Designing a minibinder for a Triticum BACK domain-containing protein

Target, the BACK domain-containing protein from Triticum: MELLRFMYCGKLRTAEPAILLDILMVADKFEVPSCMRDCSQLLTSLPMTTESALLYLDHPCSILIPATVHHLIVAAKDFLAKKYSDVHKFQDELMNMSLAGIEAIFSSTDLHVVNEDCLYRLLLKWARARYPELEERRKILSSHLIPLLRFSHK

Starting minibinder: SIERRYTRRIVRALAAAGIPLTRSQQYQLLDFIEELGPELGLELALRFIAARRPDIDAERAIRIGRRALRQ

The two are predicted to dock like this:
């Protein structure tokens, strides 16, 4: 009700990314393309931060309406990859990242690590904190994190 | 533990094939097996070891280790 009233009033009262994404999802569901366009334009104009980038990556919109938010997802991944390219400097912040954030940062070609052993240790530390049960941790490591390791071509 | 038994078996098989691991590398192999299980842990550990030891062919070492696991 509140989101629909906001859409029909013709004004986006908020600049909070989370609320704008929720409005965008509702506008897509009810097929209101003018509201979707306004939400998308406003989201694009907002400054990218670590918080908003992780929100865009972790929000259901990334799965449910991927074509609509594609430019936001690409911008979020690029922002995180550039900001956190020195993973040793930002180790404490990295431990608080979501899986999607970790994948975006560690898949980047701009990544500055000493060697793959250091990268593996960081990924393992993150995985232990987020997945304390061994079997689930093994699944996340094997399917999402170990593929990020890049050994020399030989 | 079962992980230590797997590790000793792999280390012995590698040594018999002319690929002795240092004590540090043996601990590294055990750590990977404990964290990732014997199959993935073996593979990843030997890829890291081979990256630092150009005398080791990673694919051959992994095949030797996998055979040792099945015995």
């Amino acid at each position: 009700m509140e989101l629909l009233r906001f859409m029909y009033c013709g004004k986006l009262r908020t600049a909070e990314p989370a609320i704008l994404l929720d409005i965008l999802m509702v506008a897509d569901k009810f097929e209101v393309p003018s509201c979707m366009r306004d939400c998308s334009q406003l989201l694009t104009s907002l400054p990218m931060t670590t918080e908003s980038a992780l929100l865009y990556l972790d929000h259901p919109c990334s799965i449910l309406i991927p074509a609509t938010v594609h430019h936001l997802i690409v911008a979020a991944k690029d922002f995180l990859a550039k900001k956190y390219s020195d993973v040793h400097k930002f180790q404490d912040e990295l431990m608080n990242m979501s899986l999607a954030g970790i994948e975006a940062i560690f898949s980047s070609t701009d990544l500055h690590v000493v060697n793959e052993d250091c990268l593996y240790r960081l990924l393992l530390k993150w995985a232990r904190a987020r997945y304390p049960e061994l079997e689930e941790r093994r699944k996340i490591l094997s399917s999402h994190l170990i593929p990020l390791l890049r050994f020399s071509h030989k | 533990s079962i992980e230590r038994r797997y590790t000793r078996r792999i280390v012995r098989a590698l040594a018999a094939a002319g690929i002795p691991l240092t004590r540090s590398q043996q601990y590294q192999l055990l750590d990977f097996i404990e964290e990732l299980g014997p199959e993935l842990g073996l593979e990843l550990a030997l890829r890291f070891i081979a990256a630092r030891r150009p005398d080791i062919d990673a694919e051959r070492a992994i095949r030797i280790g996998r055979r040792a696991l099945r015995q």

Every structure and binding outcome here is a computed prediction, and none has been measured.

1. The binder's G37, in a loop, grazes target R138, and its R47, in helix 3, rests against target F151. Is G37R with R47W a predicted upgrade over the starting design? Result: No, it's a large downgrade, with no reliable binding pose. Arginine may repel R138, or tryptophan may be too bulky. The starting design remains the parent, the best so far, on which each variant is built.

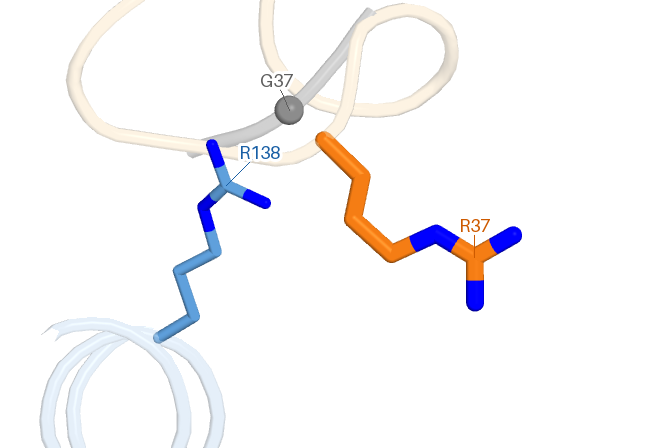
G37R beside target R138, overlaid on the parent's pose, with the old side chain gray, the new one orange and target residues blue. These views use one predicted model apiece and draw its polar contacts as dashes; only those that persist from model to model count as bonds in the text.

2. In binder helix 2, E34 hydrogen-bonds with target R138 through backbone. E35 does likewise, touches target L124 and forms salt bridges with R128 and R137. Does E34S with E35L improve predicted binding? Result: No, it makes binding far worse, and the parent stays. No convincing complex emerges, plausibly because the target's arginines lose their acidic partners.

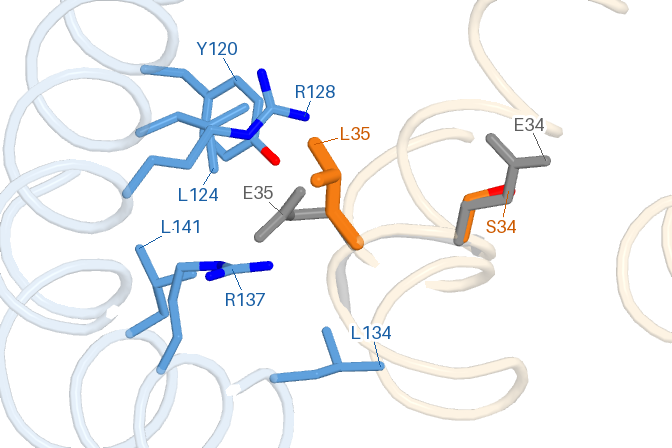
E34S and E35L overlaid on the parent's pose, near target L124, R128 and R137.

3. Binder L44, in helix 3, contacts target Y120, I146, L149 and F151, while loop residue I56 has no lasting contact. Should we expect L44I with I56V to boost binding? Result: Yes, a boost is predicted, and this becomes the parent. I44 keeps only I146 and F151, and V56 stays off the target. Isoleucine's shape may fit better, but the contacts don't explain the gain.

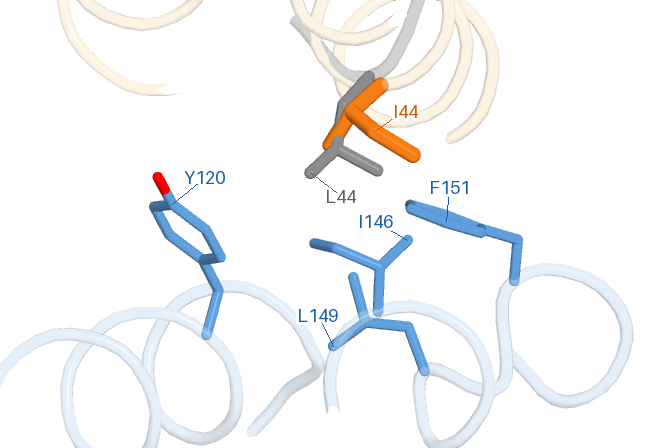
L44I with target Y120, I146, L149 and F151.

4. Binder Y27, in helix 2, has no consistent target contact, and L40, in helix 3, lies against target S142. Is binding impaired by Y27E with L40N? Result: Not at all; predicted binding is enhanced, and both replacements carry forward. E27 brushes target Y120, N40 makes no lasting contact, and binder F48 leaves target D117. Binder Q28 now hydrogen-bonds to D117 and leans on Y120, while binder D31 hydrogen-bonds to Y120. Better seating of helix 2 may explain the gain.

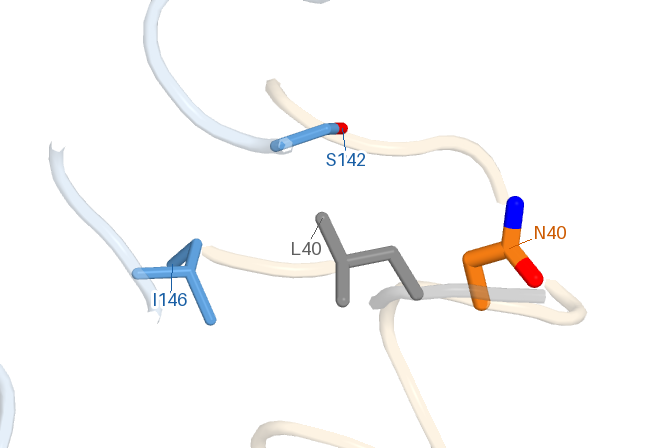
L40N with target S142 and I146.

5. Binder F32, in helix 2, nestles against target Y120, I146 and L149, and binder R47 touches F151. Is F32L with R47S bad news for binding? Result: Yes, the prediction is very bad news, so neither is kept. The model finds no dependable pose. Both side chains shrink, and leucine may underfill the hydrophobic patch that the ring covered.

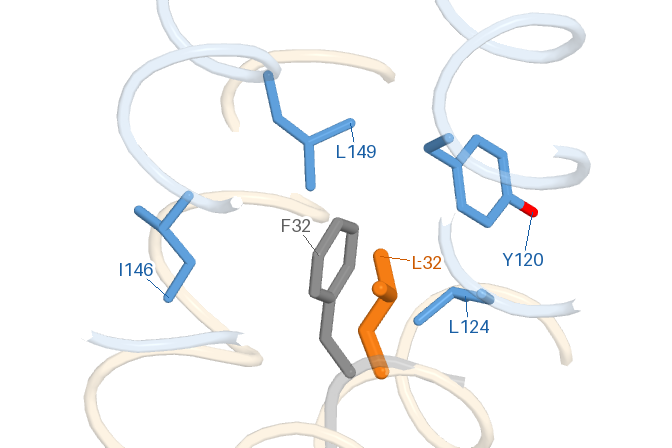
F32L with target Y120, L124, I146 and L149.

6. Binder E35 engages target R128, R137, R138 and L141. Binder A51, in helix 3, touches target F151 and has a backbone hydrogen bond with H153. Does E35L with A51E weaken or strengthen the modelled association? Result: It weakens it greatly, and the parent stands. No credible pose remains. Leucine cannot form salt bridges, and glutamate may sit poorly against F151's ring.

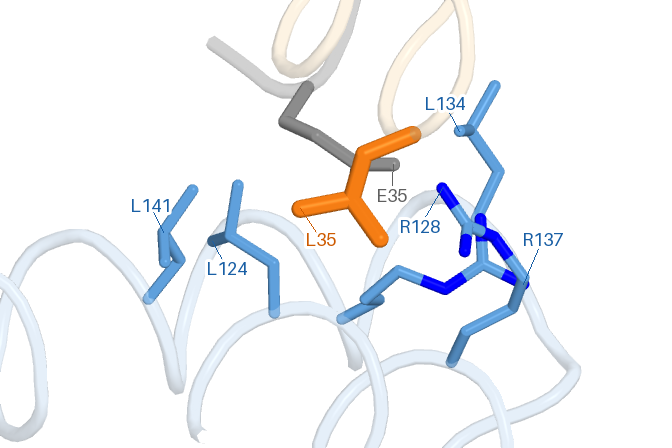
E35L with target L124, R128, R137 and L141.

7. Binder L36, in helix 2, contacts target L141 and I146, and binder A51 meets F151 and H153. Is L36D with A51E a predicted upgrade over the parent? Result: No, it's a steep downgrade and is dropped. The binder has no well-defined placement. Both replacements put charge against hydrophobic side chains, where shedding water is probably costly.

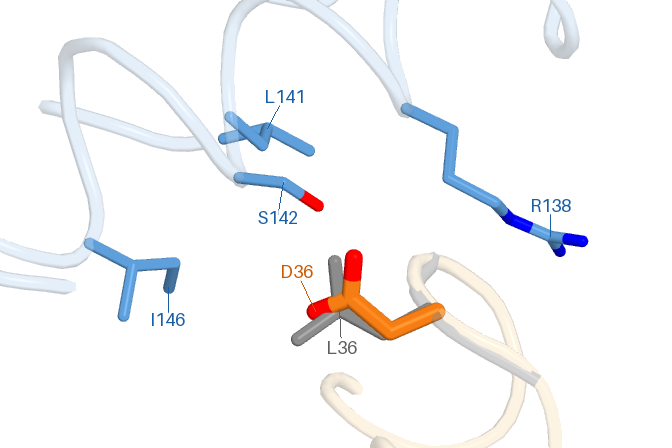
L36D overlaid on the parent's pose, near target R138, L141, S142 and I146.

8. Binder E27 skims target Y120, and binder I44 contacts I146 and F151. Does E27D with I44L improve predicted binding? Result: No, it makes binding worse, so the parent stays. The pose shifts, and D27 has no lasting contact. L44 regains Y120 and L149, and binder F48 regains D117, but the Q28 and D31 contacts gained in variant 4 vanish. Extra packing by helix 3 may come at the expense of helix 2.

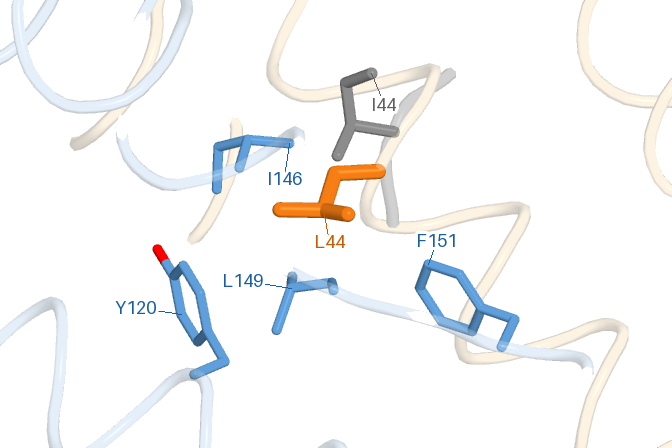
I44L with target Y120, I146, L149 and F151.

9. Binder E34 and E35 both have backbone hydrogen bonds with target R138, and E35 also reaches R128, R137 and L141. Should we expect E34D with E35D to boost binding? Result: No, expect a sharp decline; neither is kept. No trustworthy pose is found, although the charges are unchanged. Aspartate may be too short to reach the arginines, and it generally favors helices less than glutamate does.

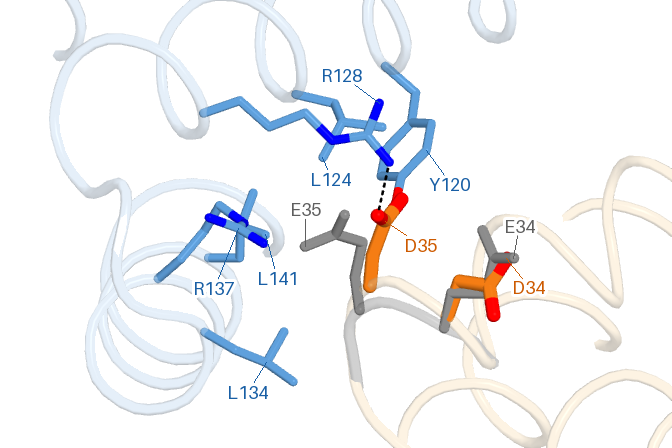
E34D and E35D with target L124, R128, R137 and L141.

10. Binder D31 hydrogen-bonds to target Y120 and lies against Y120 and L124, while loop residue R53 has no regular contact. Is predicted binding impaired by D31E with R53H? Result: Yes, impaired, and the parent remains. H53 stays off the target, and E31 trades the old contacts for a salt bridge with target R121. Binder E3 and R52 gain salt bridges with R138 and D117 respectively, and F48 touches D117. However, binder Q28 loses D117 and Y120, and F32 loses I146. The new charge pairs apparently cannot repay the disturbed fit around Y120.

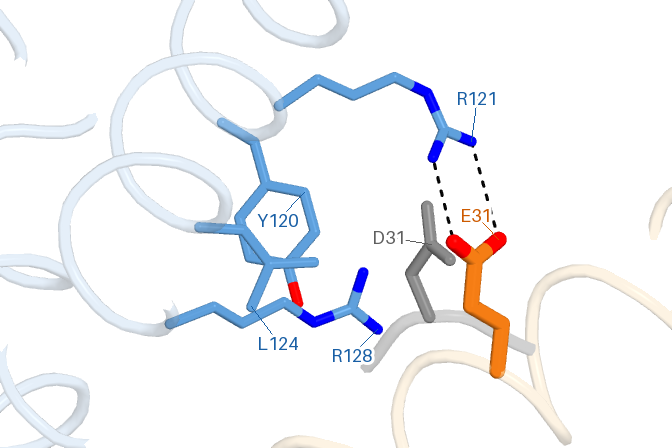
D31E with target Y120, R121, L124 and R128.

11. Binder R47 rests on target F151, and loop residue P54 has no persistent contact. Is R47I with P54Q bad news for binding? Result: Yes, very bad news in the prediction, and both are discarded. No reliable complex forms. Position 47 may need arginine's long, flexible chain, or losing proline may loosen the loop.

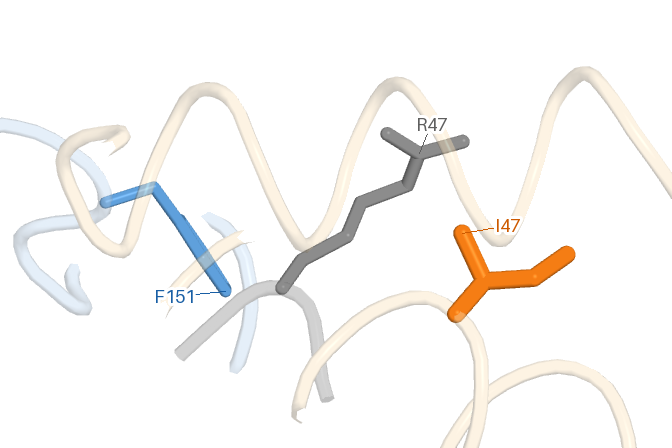
R47I overlaid on the parent's pose, beside target F151.

12. In binder helix 3, N40 has no lasting contact, while F48 touches target E116, Y120, L149 and F151. Does N40Q with F48L weaken or strengthen the modelled association? Result: It strengthens it, giving a new parent. Q40 hydrogen-bonds to target S142, and L48 keeps only L149. Binder Q28 loses its hydrogen bond to D117, and binder R52 loses one to the backbone of R150. Glutamine's extra reach may help, or leucine may relieve crowding; the pair doesn't tell us which.

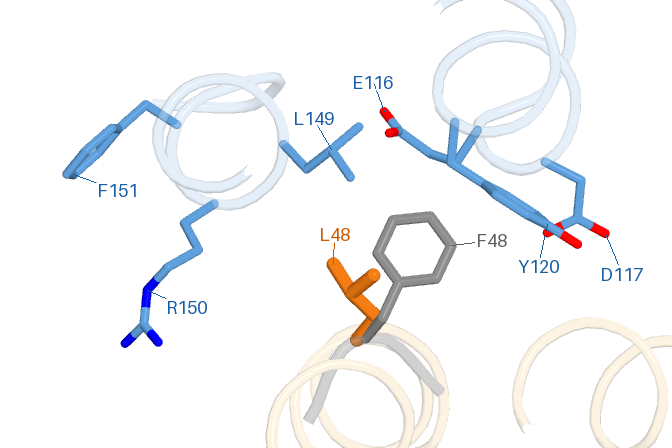
F48L with target E116, Y120, L149 and F151.

13. Binder D31 hydrogen-bonds to target Y120 and touches L124, while binder E34 just grazes L134 and R138. Is D31Y with E34Q a predicted upgrade over the parent? Result: No, it's a major downgrade and is set aside. The pose becomes uncertain. Tyrosine may crowd Y120, and both replacements remove negative charge near an arginine-rich surface.

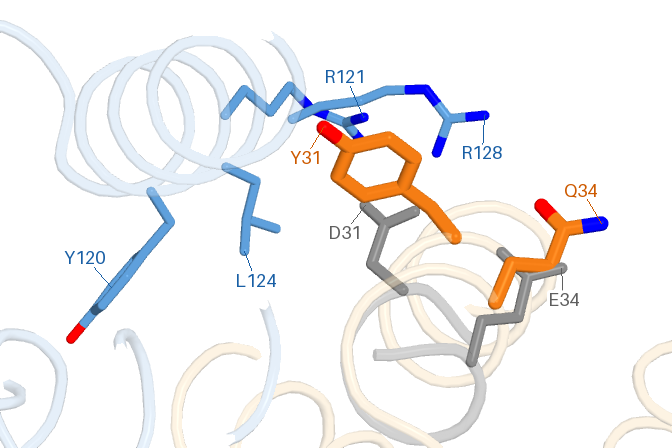
D31Y and E34Q with target Y120, R121, L124 and R128.

14. Binder E35 engages target R128, R137 and R138 and touches L124 and L141, while binder R52, in helix 3, lies against E116. Does E35S with R52F improve predicted binding? Result: No, it makes binding much worse, and the parent holds. No convincing pose appears. Serine lacks glutamate's charge and reach, and phenylalanine is probably a poor neighbor for acidic E116.

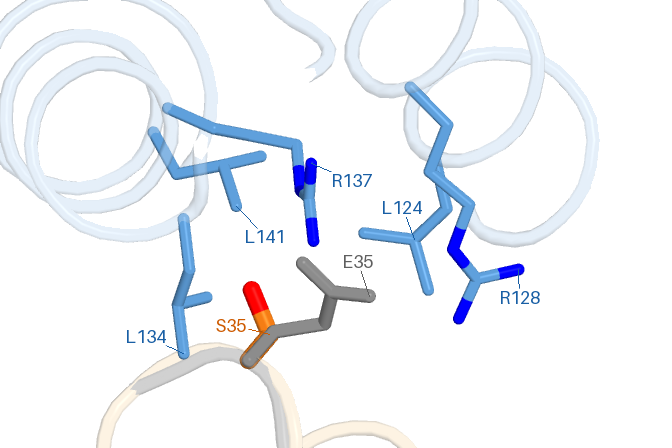
E35S overlaid on the parent's pose, near target L124, R128, R137 and L141.

15. Binder Q28, in helix 2, leans on target Y120, and binder R47 now lies near the like-charged target R150. Should we expect Q28Y with R47T to boost binding? Result: No, expect a large decline; the parent is unchanged. The model cannot place the binder with any certainty. Any relief from repulsion seems outweighed, perhaps by crowding at Y120 or by threonine's poor fit in a helix.

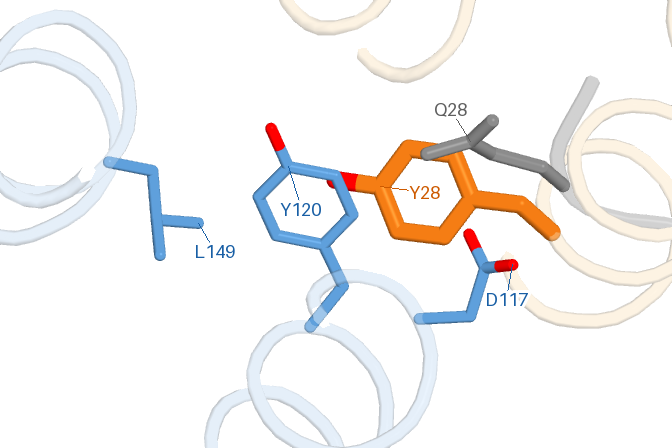
Q28Y with target D117, Y120 and L149.

16. Binder E35 forms salt bridges with target R128 and R137, and binder L36 covers L141 and I146. Is predicted binding impaired by E35D with L36E? Result: Yes, severely, so neither is adopted. There is no dependable pose. The shorter acid may miss the arginines, while the new glutamate faces a hydrophobic surface.

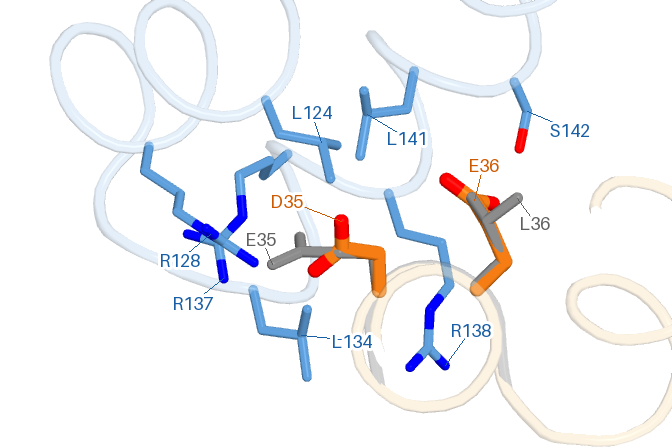
E35D and L36E overlaid on the parent's pose, near target R128, R137, R138 and L141.

17. Binder Q40 hydrogen-bonds to target S142, and binder I44 contacts I146. Is Q40M with I44L bad news for binding? Result: Yes, it's predicted to be very bad news, and the parent stays. No credible pose emerges. Methionine is a poor substitute for glutamine's hydrogen-bonding amide, and leucine at 44 again accompanies a decline, though either could be responsible.

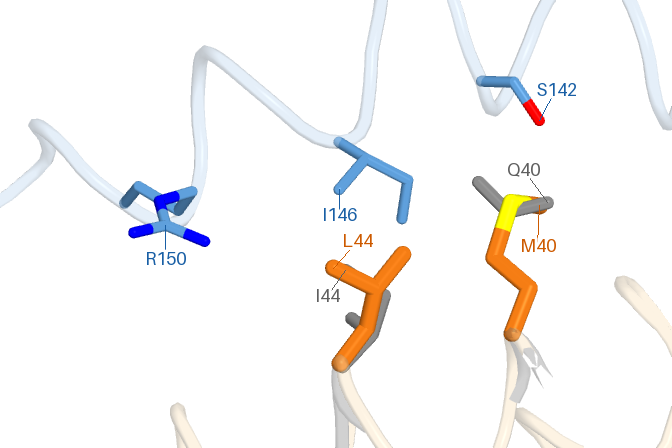
Q40M and I44L with target S142, I146 and R150.

The best design overall is variant 12, which carries Y27E, L40Q, L44I, F48L and I56V. It is predicted to bind far better than the start, with a confidently modelled interface.

Final sequence: SIERRYTRRIVRALAAAGIPLTRSQQEQLLDFIEELGPEQGLEIALRLIAARRPDVDAERAIRIGRRALRQ

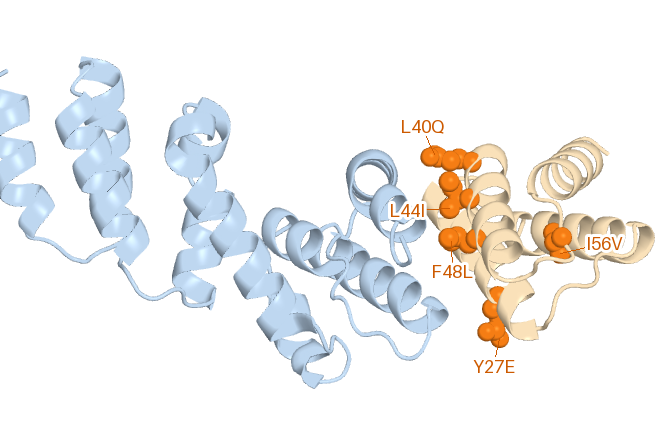
The final complex, with the target pale blue, the binder pale orange and side chains that differ from the start as orange spheres.

What does this target want from a binder? Because replacements came in pairs, each preference is an inference. The predictions favor a helix 2 that combines charge pairing with hydrophobic cover. Binder E35 offers a long acid to target R128 and R137, while F32 and L36 cover target Y120, L141, I146 and L149. Binder Q28 and the short acid D31 fit against Y120. Nearby, binder E27 pairs with target R121, and S24 hydrogen-bonds to D117.

On helix 3, the predictions favor glutamine at 40 for target S142, medium-sized hydrophobic side chains at 44 (isoleucine, against I146) and 48 (leucine, against L149), and R52 beside target E116. They also favor keeping R47 despite its nearness to target R150, since every variant replacing it fares far worse.

The predictions argue against shortening or neutralizing E35, placing acids at 36 or 51, shrinking F32, returning to leucine at 44, and putting bulky rings at 28 or 31. On this surface, they appear to reward a well-seated helix 2 more than simply adding contacts.